The target was the auto-transporter adhesin head GIN domain-containing protein from Bacteroidota.

Target sequence: MNKVLVLLVLLFLSTFSWAQKDIDFTYEFNRDDSNPNIVNVTAEIINNLSEDIYFLSESCNELDYYLTTTSDSAEILILIHCNATFPKKIELKANSSYEFETIIKLNGDIKKVGLNLNLVKLKGGAEVEGKLIDAIIKANTESTLMLEGPIKKMK

Starting minibinder sequence: NPGLTPEEYIELSAQYERYAAETERALRKKIGKKEAKKVVKRIKSMAKKMPLPQAVRFMKQLAEEAAQ

This is the structural model for those sequences.
Amino acid sequence: MNKVLVLLVLLFLSTFSWAQKDIDFTYEFNRDDSNPNIVNVTAEIINNLSEDIYFLSESCNELDYYLTTTSDSAEILILIHCNATFPKKIELKANSSYEFETIIKLNGDIKKVGLNLNLVKLKGGAEVEGKLIDAIIKANTESTLMLEGPIKKMK
Amino acid sequence: NPGLTPEEYIELSAQYERYAAETERALRKKIGKKEAKKVVKRIKSMAKKMPLPQAVRFMKQLAEEAAQ
């Protein structure tokens, strides 16, 4: 086997490995048979890093407030109507995933849509503030991470 | 929002804006004008995803917390 060819293959594999995203975001859509304007979503955030990461969430509707869609005719449906909501810290361990569910309401005939998730990364060991306003103030000084999910067909 | 009369929508919208203004005013005292505007912009962006009655309760909570 040619030593130069083997070296080139190894270099190629190295660059391919570097293309892997540190944090991935993906999901599956499942239409409700009884109401086709309701799409159930099972979503996953994948930590490909060798270290734990932490991000901000809320006690009411968790990550739904950080999601957007690629279409004005598809909206994240907020199911839980709370009088108050409190900050939460979600731990995503190294080389693991975090699964969550949400729902899309379709307000038109949409063939495909994608989801975007705008996470707020927290420093490890950081405590989440007891008051939501304080957690939001802290979040404005922390790193944000925009995760673009794949565009998927509705049927 | 389903189930709201035009009168209810107007009143709730007014309450929303009053609580947002109270939040900004209270935050100005704590973190300054520039940072207070950034925070209020963020909380309005979050509230935009909520039904209006929920958005009003959310903004009321934040105004009360900011005043503490």

All structures and binding effects here were computed rather than measured, and may be mistaken.

## Mutant 1: R42Q

R42Q left predicted affinity about level with the starting design. In the binder's second helix, Arg42 had only grazed the target's Val120, Ile136 and Asn140, whereas glutamine packed against Ile136. The positive charge seemed dispensable here, and the starting design remained the running best.

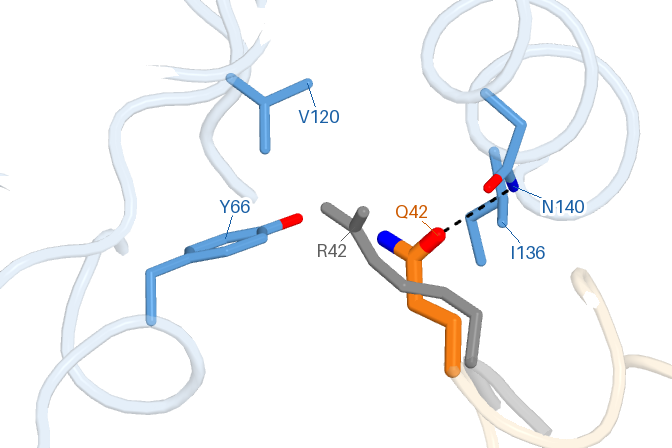
R42Q near the target's Tyr66, Val120, Ile136 and Asn140, with the old side chain gray, the new one orange and target residues blue. Here and below, any dashes link polar atoms that lie close in one sampled model; some don't hold up in repeat predictions, and the text doesn't count them.

## Mutant 2: M46Q

With M46Q in place, the binder was predicted to bind better. Met46, in the second helix, had rested on the target's Ile136. Glutamine instead hydrogen-bonded to the target's Glu58 and packed on its Tyr65, plausibly because an amide offers a hydrogen-bond donor that methionine lacks. The binder's Arg42 also gained a salt bridge to Glu58. M46Q was carried forward.

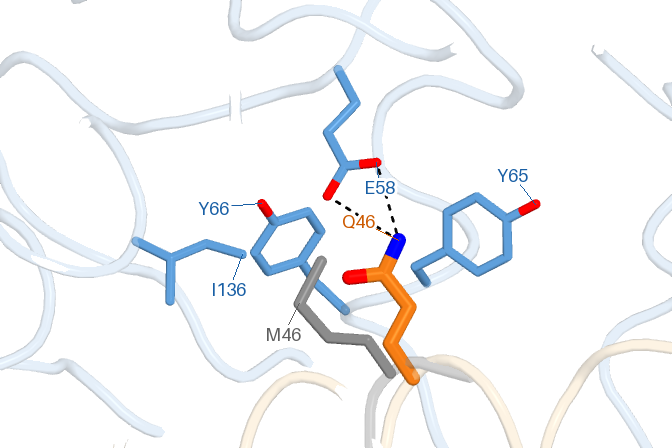
M46Q beside the target's Glu58, Tyr65, Tyr66 and Ile136.

## Mutant 3: E35D

Introduced into the second helix, E35D gave essentially the same computed affinity. Glu35 had only brushed the target's Asn140, and the shorter aspartate made no lasting contact, suggesting a peripheral position. The salt bridge from the binder's Arg42 to the target's Glu58 disappeared at no evident cost. The edit was not kept.

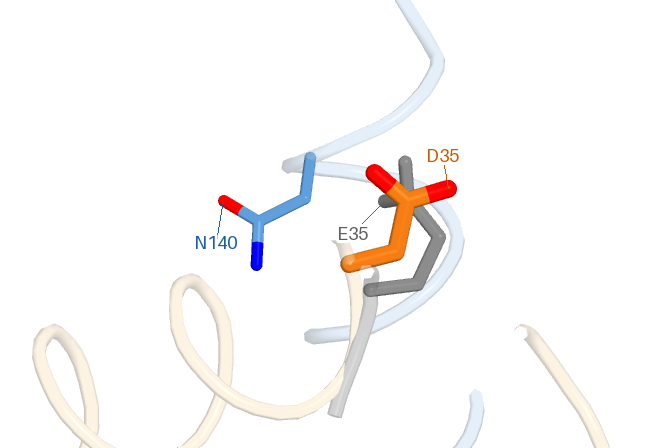
E35D near the target's Asn140.

## Mutant 4: Q46A

The Q46A mutant was predicted to bind far less tightly than the running best, and could not be placed reliably on the target. Alanine has neither the amide that bonded to the target's Glu58 nor the length to cover its Tyr65. Since methionine had also supported a complex, the position probably needed reach, with hydrogen bonding a further benefit. Gln46 stayed.

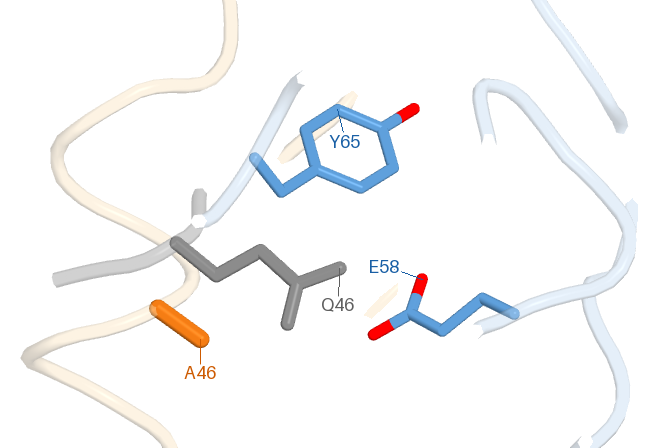
Q46A with the target's Glu58 and Tyr65.

## Mutant 5: K38L

The model suggested that K38L left affinity about where it was. Lys38, in the second helix, had made only glancing contact with the target's Asn140. Leucine hydrogen-bonded to that residue through its own backbone, so the added hydrophobic side chain apparently found little to do. The running best was unchanged.

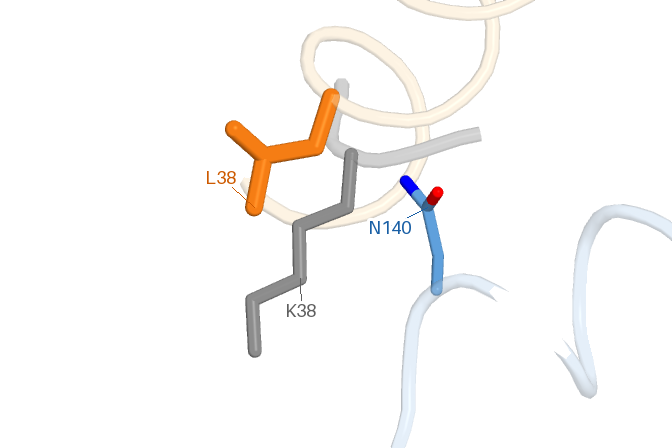
K38L next to the target's Asn140.

## Mutant 6: M50Y

Modelled with the target, M50Y appeared to be a weaker binder. Met50, in the loop between the binder's second and third helices, had packed on the target's Tyr65, and tyrosine did too. A rigid ring may have fitted less well than a flexible chain. The binder's Arg42 lost its salt bridge, but that had been harmless in other mutants. Met50 was retained.

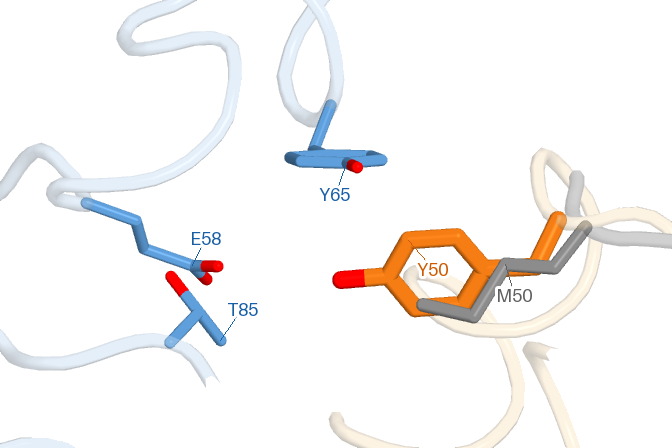
M50Y among the target's Glu58, Tyr65 and Thr85.

## Mutant 7: L27V

L27V roughly matched the predicted affinity of the running best. Both leucine and the smaller valine reached from the first helix to the target's Ile133 and Ile137, so either aliphatic side chain seemed adequate. A new salt bridge from the binder's Lys30 to the target's Asp134 brought no clear net gain. The edit was not adopted.

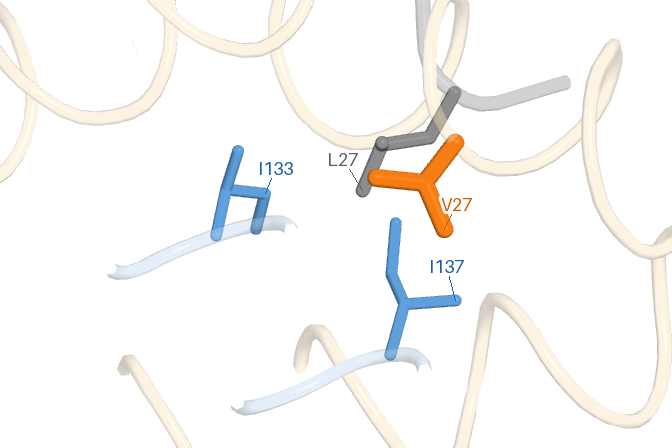
L27V facing the target's Ile133 and Ile137.

## Mutant 8: F58K

With F58K in place, the binder was expected to bind worse. Phe58, in the third helix, had packed on the target's Thr85 and Leu132. Lysine gave this up for a salt bridge to the target's Glu58, while the binder's Gln46 lost its contacts with Glu58 and Tyr65. The ion pair apparently could not repay the lost packing and the disturbed neighbour. Phe58 stayed.

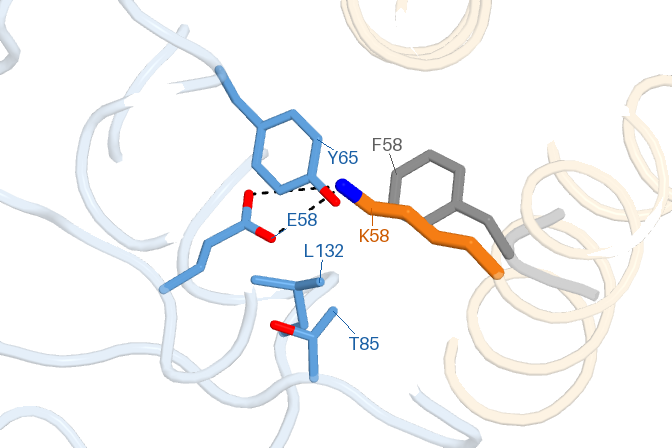
F58K amid the target's Glu58, Tyr65, Thr85 and Leu132.

## Mutant 9: Q61L

Introducing Q61L sharply reduced computed affinity and left no dependable binding arrangement. From the third helix, Gln61 had packed on the target's Ala84 and hydrogen-bonded to the backbone of its Thr85. Leucine cannot make that side-chain bond, and may have left a polar group on the target's loop without a partner. The edit was dropped.

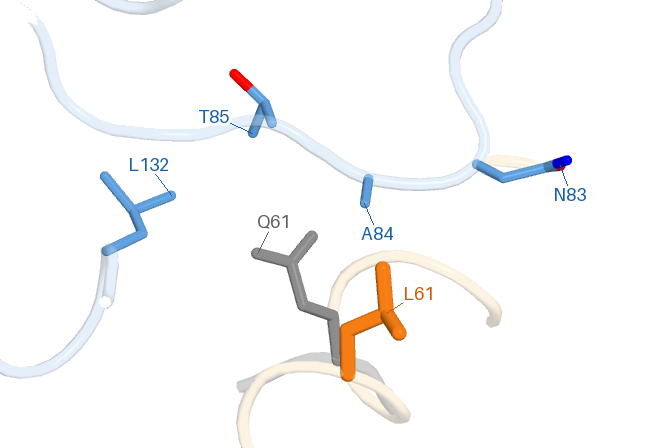
Q61L laid onto the earlier design's pose, near the target's Asn83, Ala84, Thr85 and Leu132.

## Mutant 10: L62K

The L62K complex was predicted to be much weaker than the running best, with its geometry left uncertain. Leu62, in the third helix, had sat against the target's Leu132 and Ile133. Lysine would bring a charge to this hydrophobic patch, and the cost of stripping water from it was a likely cause. The edit was discarded.

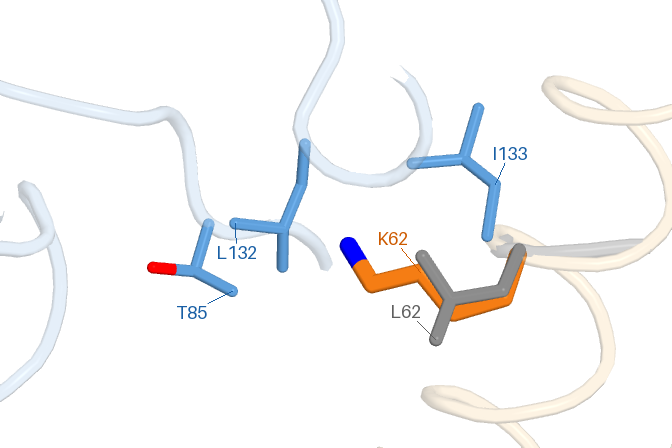
L62K laid onto the earlier design's pose, by the target's Thr85, Leu132 and Ile133.

## Mutant 11: V39M

The model put affinity far lower with V39M. Val39, in the second helix, had packed on the target's Ile136, Ile137 and Asn140. Methionine kept the isoleucine contacts and lost Asn140, which hardly explained so large a drop. The longer chain may have crowded a space suited to compact valine. Val39 was retained.

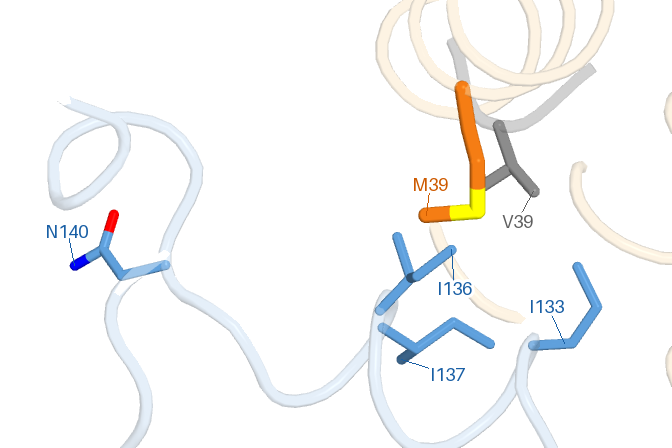
V39M with the target's Ile133, Ile136, Ile137 and Asn140.

## Mutant 12: E65L

In the model, E65L appeared to be a much weaker binder, with no trustworthy placement on the target. Glu65, in the third helix, had packed on the target's Lys131 and Ile133 and hydrogen-bonded to the backbone of Leu132 and Ile133. These lie at the start of a target helix, where free backbone NH groups suit a carboxylate. Leucine probably failed because it could not cap them. Glu65 stayed.

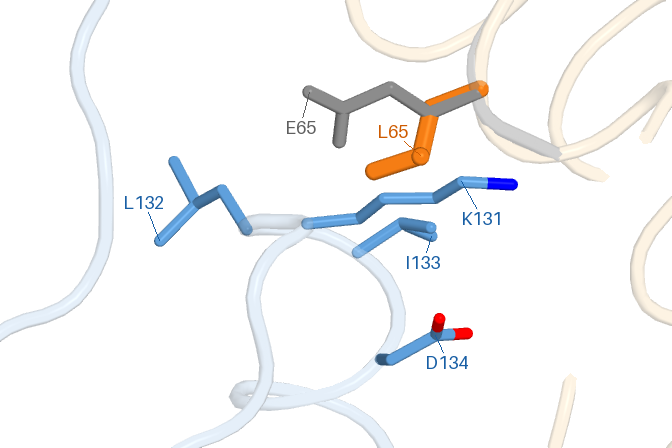
E65L laid onto the earlier design's pose, beside the target's Lys131, Leu132, Ile133 and Asp134.

## Mutant 13: Q54M

Q54M improved predicted affinity over the running best. Gln54, early in the third helix, had packed on the target's His81. Methionine kept that contact and also reached the target's Ile78, suggesting that this loop surface preferred a flexible, nonpolar partner. Q54M was carried forward alongside M46Q.

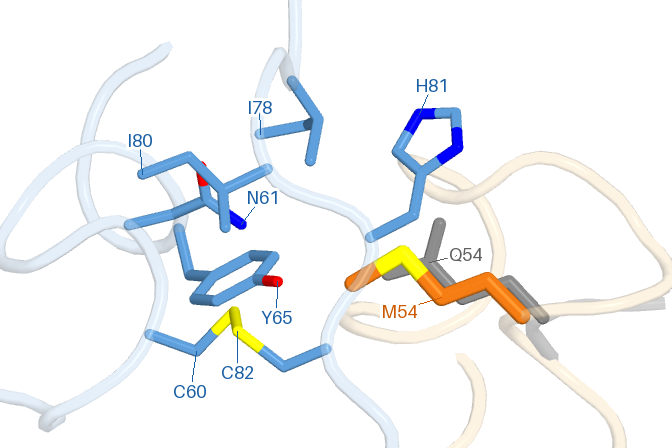
Q54M against the target loop bearing Ile78, Ile80, His81 and Cys82.

## Mutant 14: L62M

With L62M in place, the binder was predicted to bind better. Methionine packed on the target's Leu132 and Ile133 just as leucine had, so the contacts did not explain the gain. Unlike lysine it kept the patch nonpolar, and its unbranched chain may have settled more comfortably than leucine's. The running best became M46Q+Q54M+L62M.

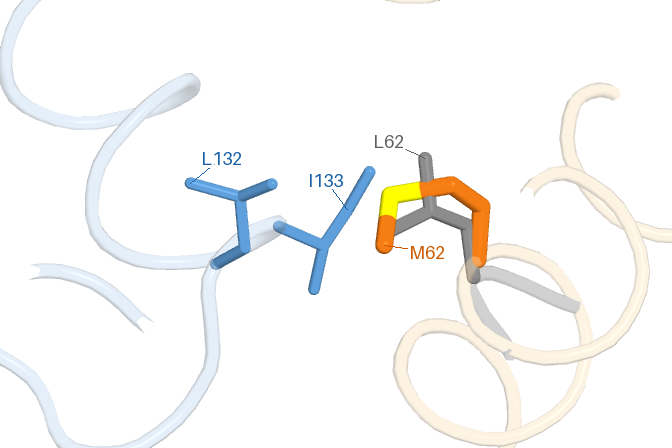
L62M beside the target's Leu132 and Ile133.

## Mutant 15: M50S

Introduced into the binder's loop, M50S lowered computed affinity. Where methionine had packed on the target's Tyr65, serine only skimmed Tyr65 and Ile78. The binder's Arg57 also lost its hydrogen bond to the backbone of the target's Cys82. Serine was probably too small to cover the tyrosine, although M50Y had shown that bulk alone was insufficient. Met50 stayed.

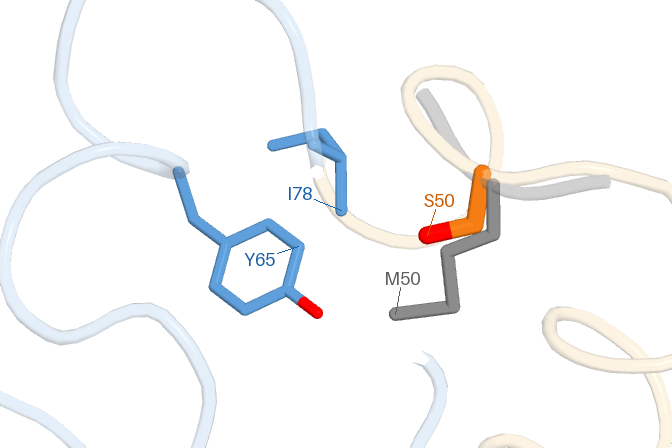
M50S near the target's Tyr65 and Ile78.

## Mutant 16: M50F

The M50F mutant was predicted to bind far less tightly than the running best. Phenylalanine still packed on the target's Tyr65, but hydrogen bonds were lost from the binder's Lys49 to the Tyr65 backbone, and from its Arg57 to the target's Cys82 backbone and Asn83. As with tyrosine, a stiff ring may have fitted poorly where methionine could bend. The edit was not kept.

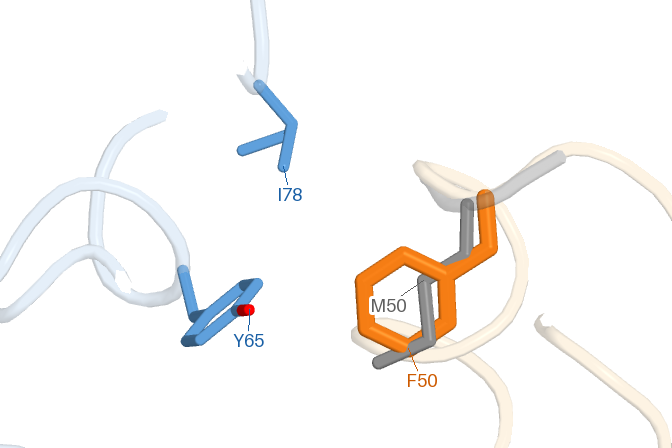
M50F with the target's Tyr65 and Ile78.

## Mutant 17: M54E

The model suggested that M54E left affinity lower than before. Glutamate kept methionine's packing on the target's His81 and added a hydrogen bond to it, but the binder's Arg57 lost its hold on the target's Cys82 and Asn83. Methionine had now outperformed both glutamine and glutamate, consistent with a preference for nonpolar contact here. Met54 was retained.

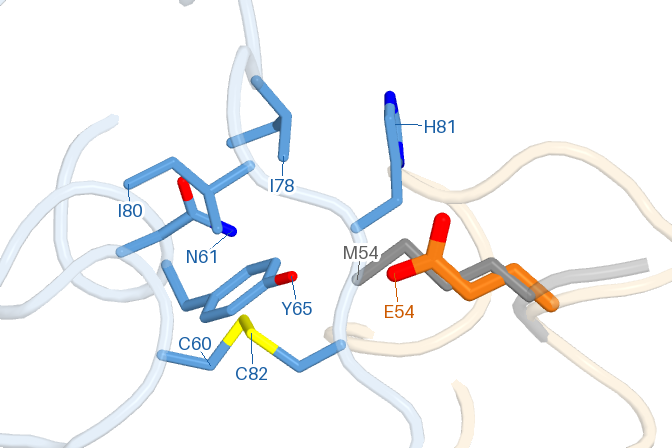
M54E by the target's Ile78, Ile80, His81 and Cys82.

## Mutant 18: R42I

Modelled with the target, R42I seemed little different as a binder. In the running best, Arg42 had hydrogen-bonded to the target's Tyr66 and packed on its Ile136, and isoleucine kept only the packing. Together with R42Q, this suggested a position tolerant of charged, polar and nonpolar side chains. The edit was not adopted.

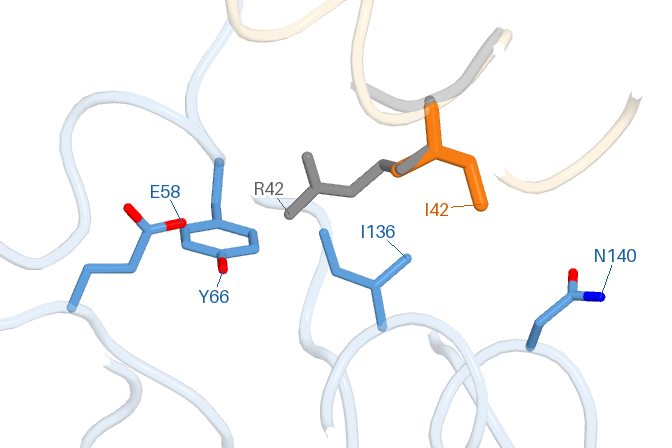
R42I among the target's Glu58, Tyr66, Ile136 and Asn140.

## The best design

The overall best was M46Q+Q54M+L62M, which had a confidently modelled interface and was predicted to bind far better than the starting design.

Final sequence: NPGLTPEEYIELSAQYERYAAETERALRKKIGKKEAKKVVKRIKSQAKKMPLPMAVRFMKQMAEEAAQ

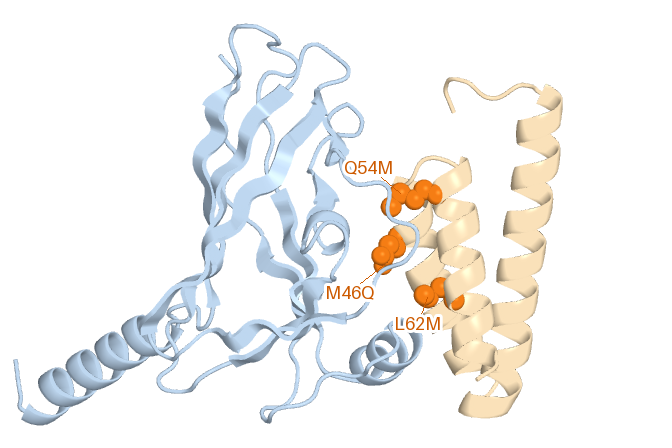
The whole final complex, with the target pale blue, the binder pale orange and the side chains changed by M46Q+Q54M+L62M as orange spheres.

## What the target wanted

The predictions favored well-fitted hydrophobic cover for the target helix bearing Leu132, Ile133, Ile136 and Ile137. On the binder, that meant compact valine at 39, phenylalanine at 58, methionine ahead of leucine at 62, and leucine or valine at 27. Methionine was also preferred at binder position 50, against the target's Tyr65, and at 54, against its His81.

Polar side chains were favored where they met specific partners. The binder's Gln46 bonded to the target's Glu58, Gln61 to the backbone of Thr85, and Glu65 to the backbone of Leu132 and Ile133. Binder positions 35, 38 and 42 were indifferent to the edits tried.

The predictions argued against leucine at binder positions 61 and 65, alanine at 46, methionine at 39, and either a ring or serine at 50. They also disfavored trading nonpolar packing for charge at 54, 58 or 62, even where the charged side chain gained a hydrogen bond or salt bridge.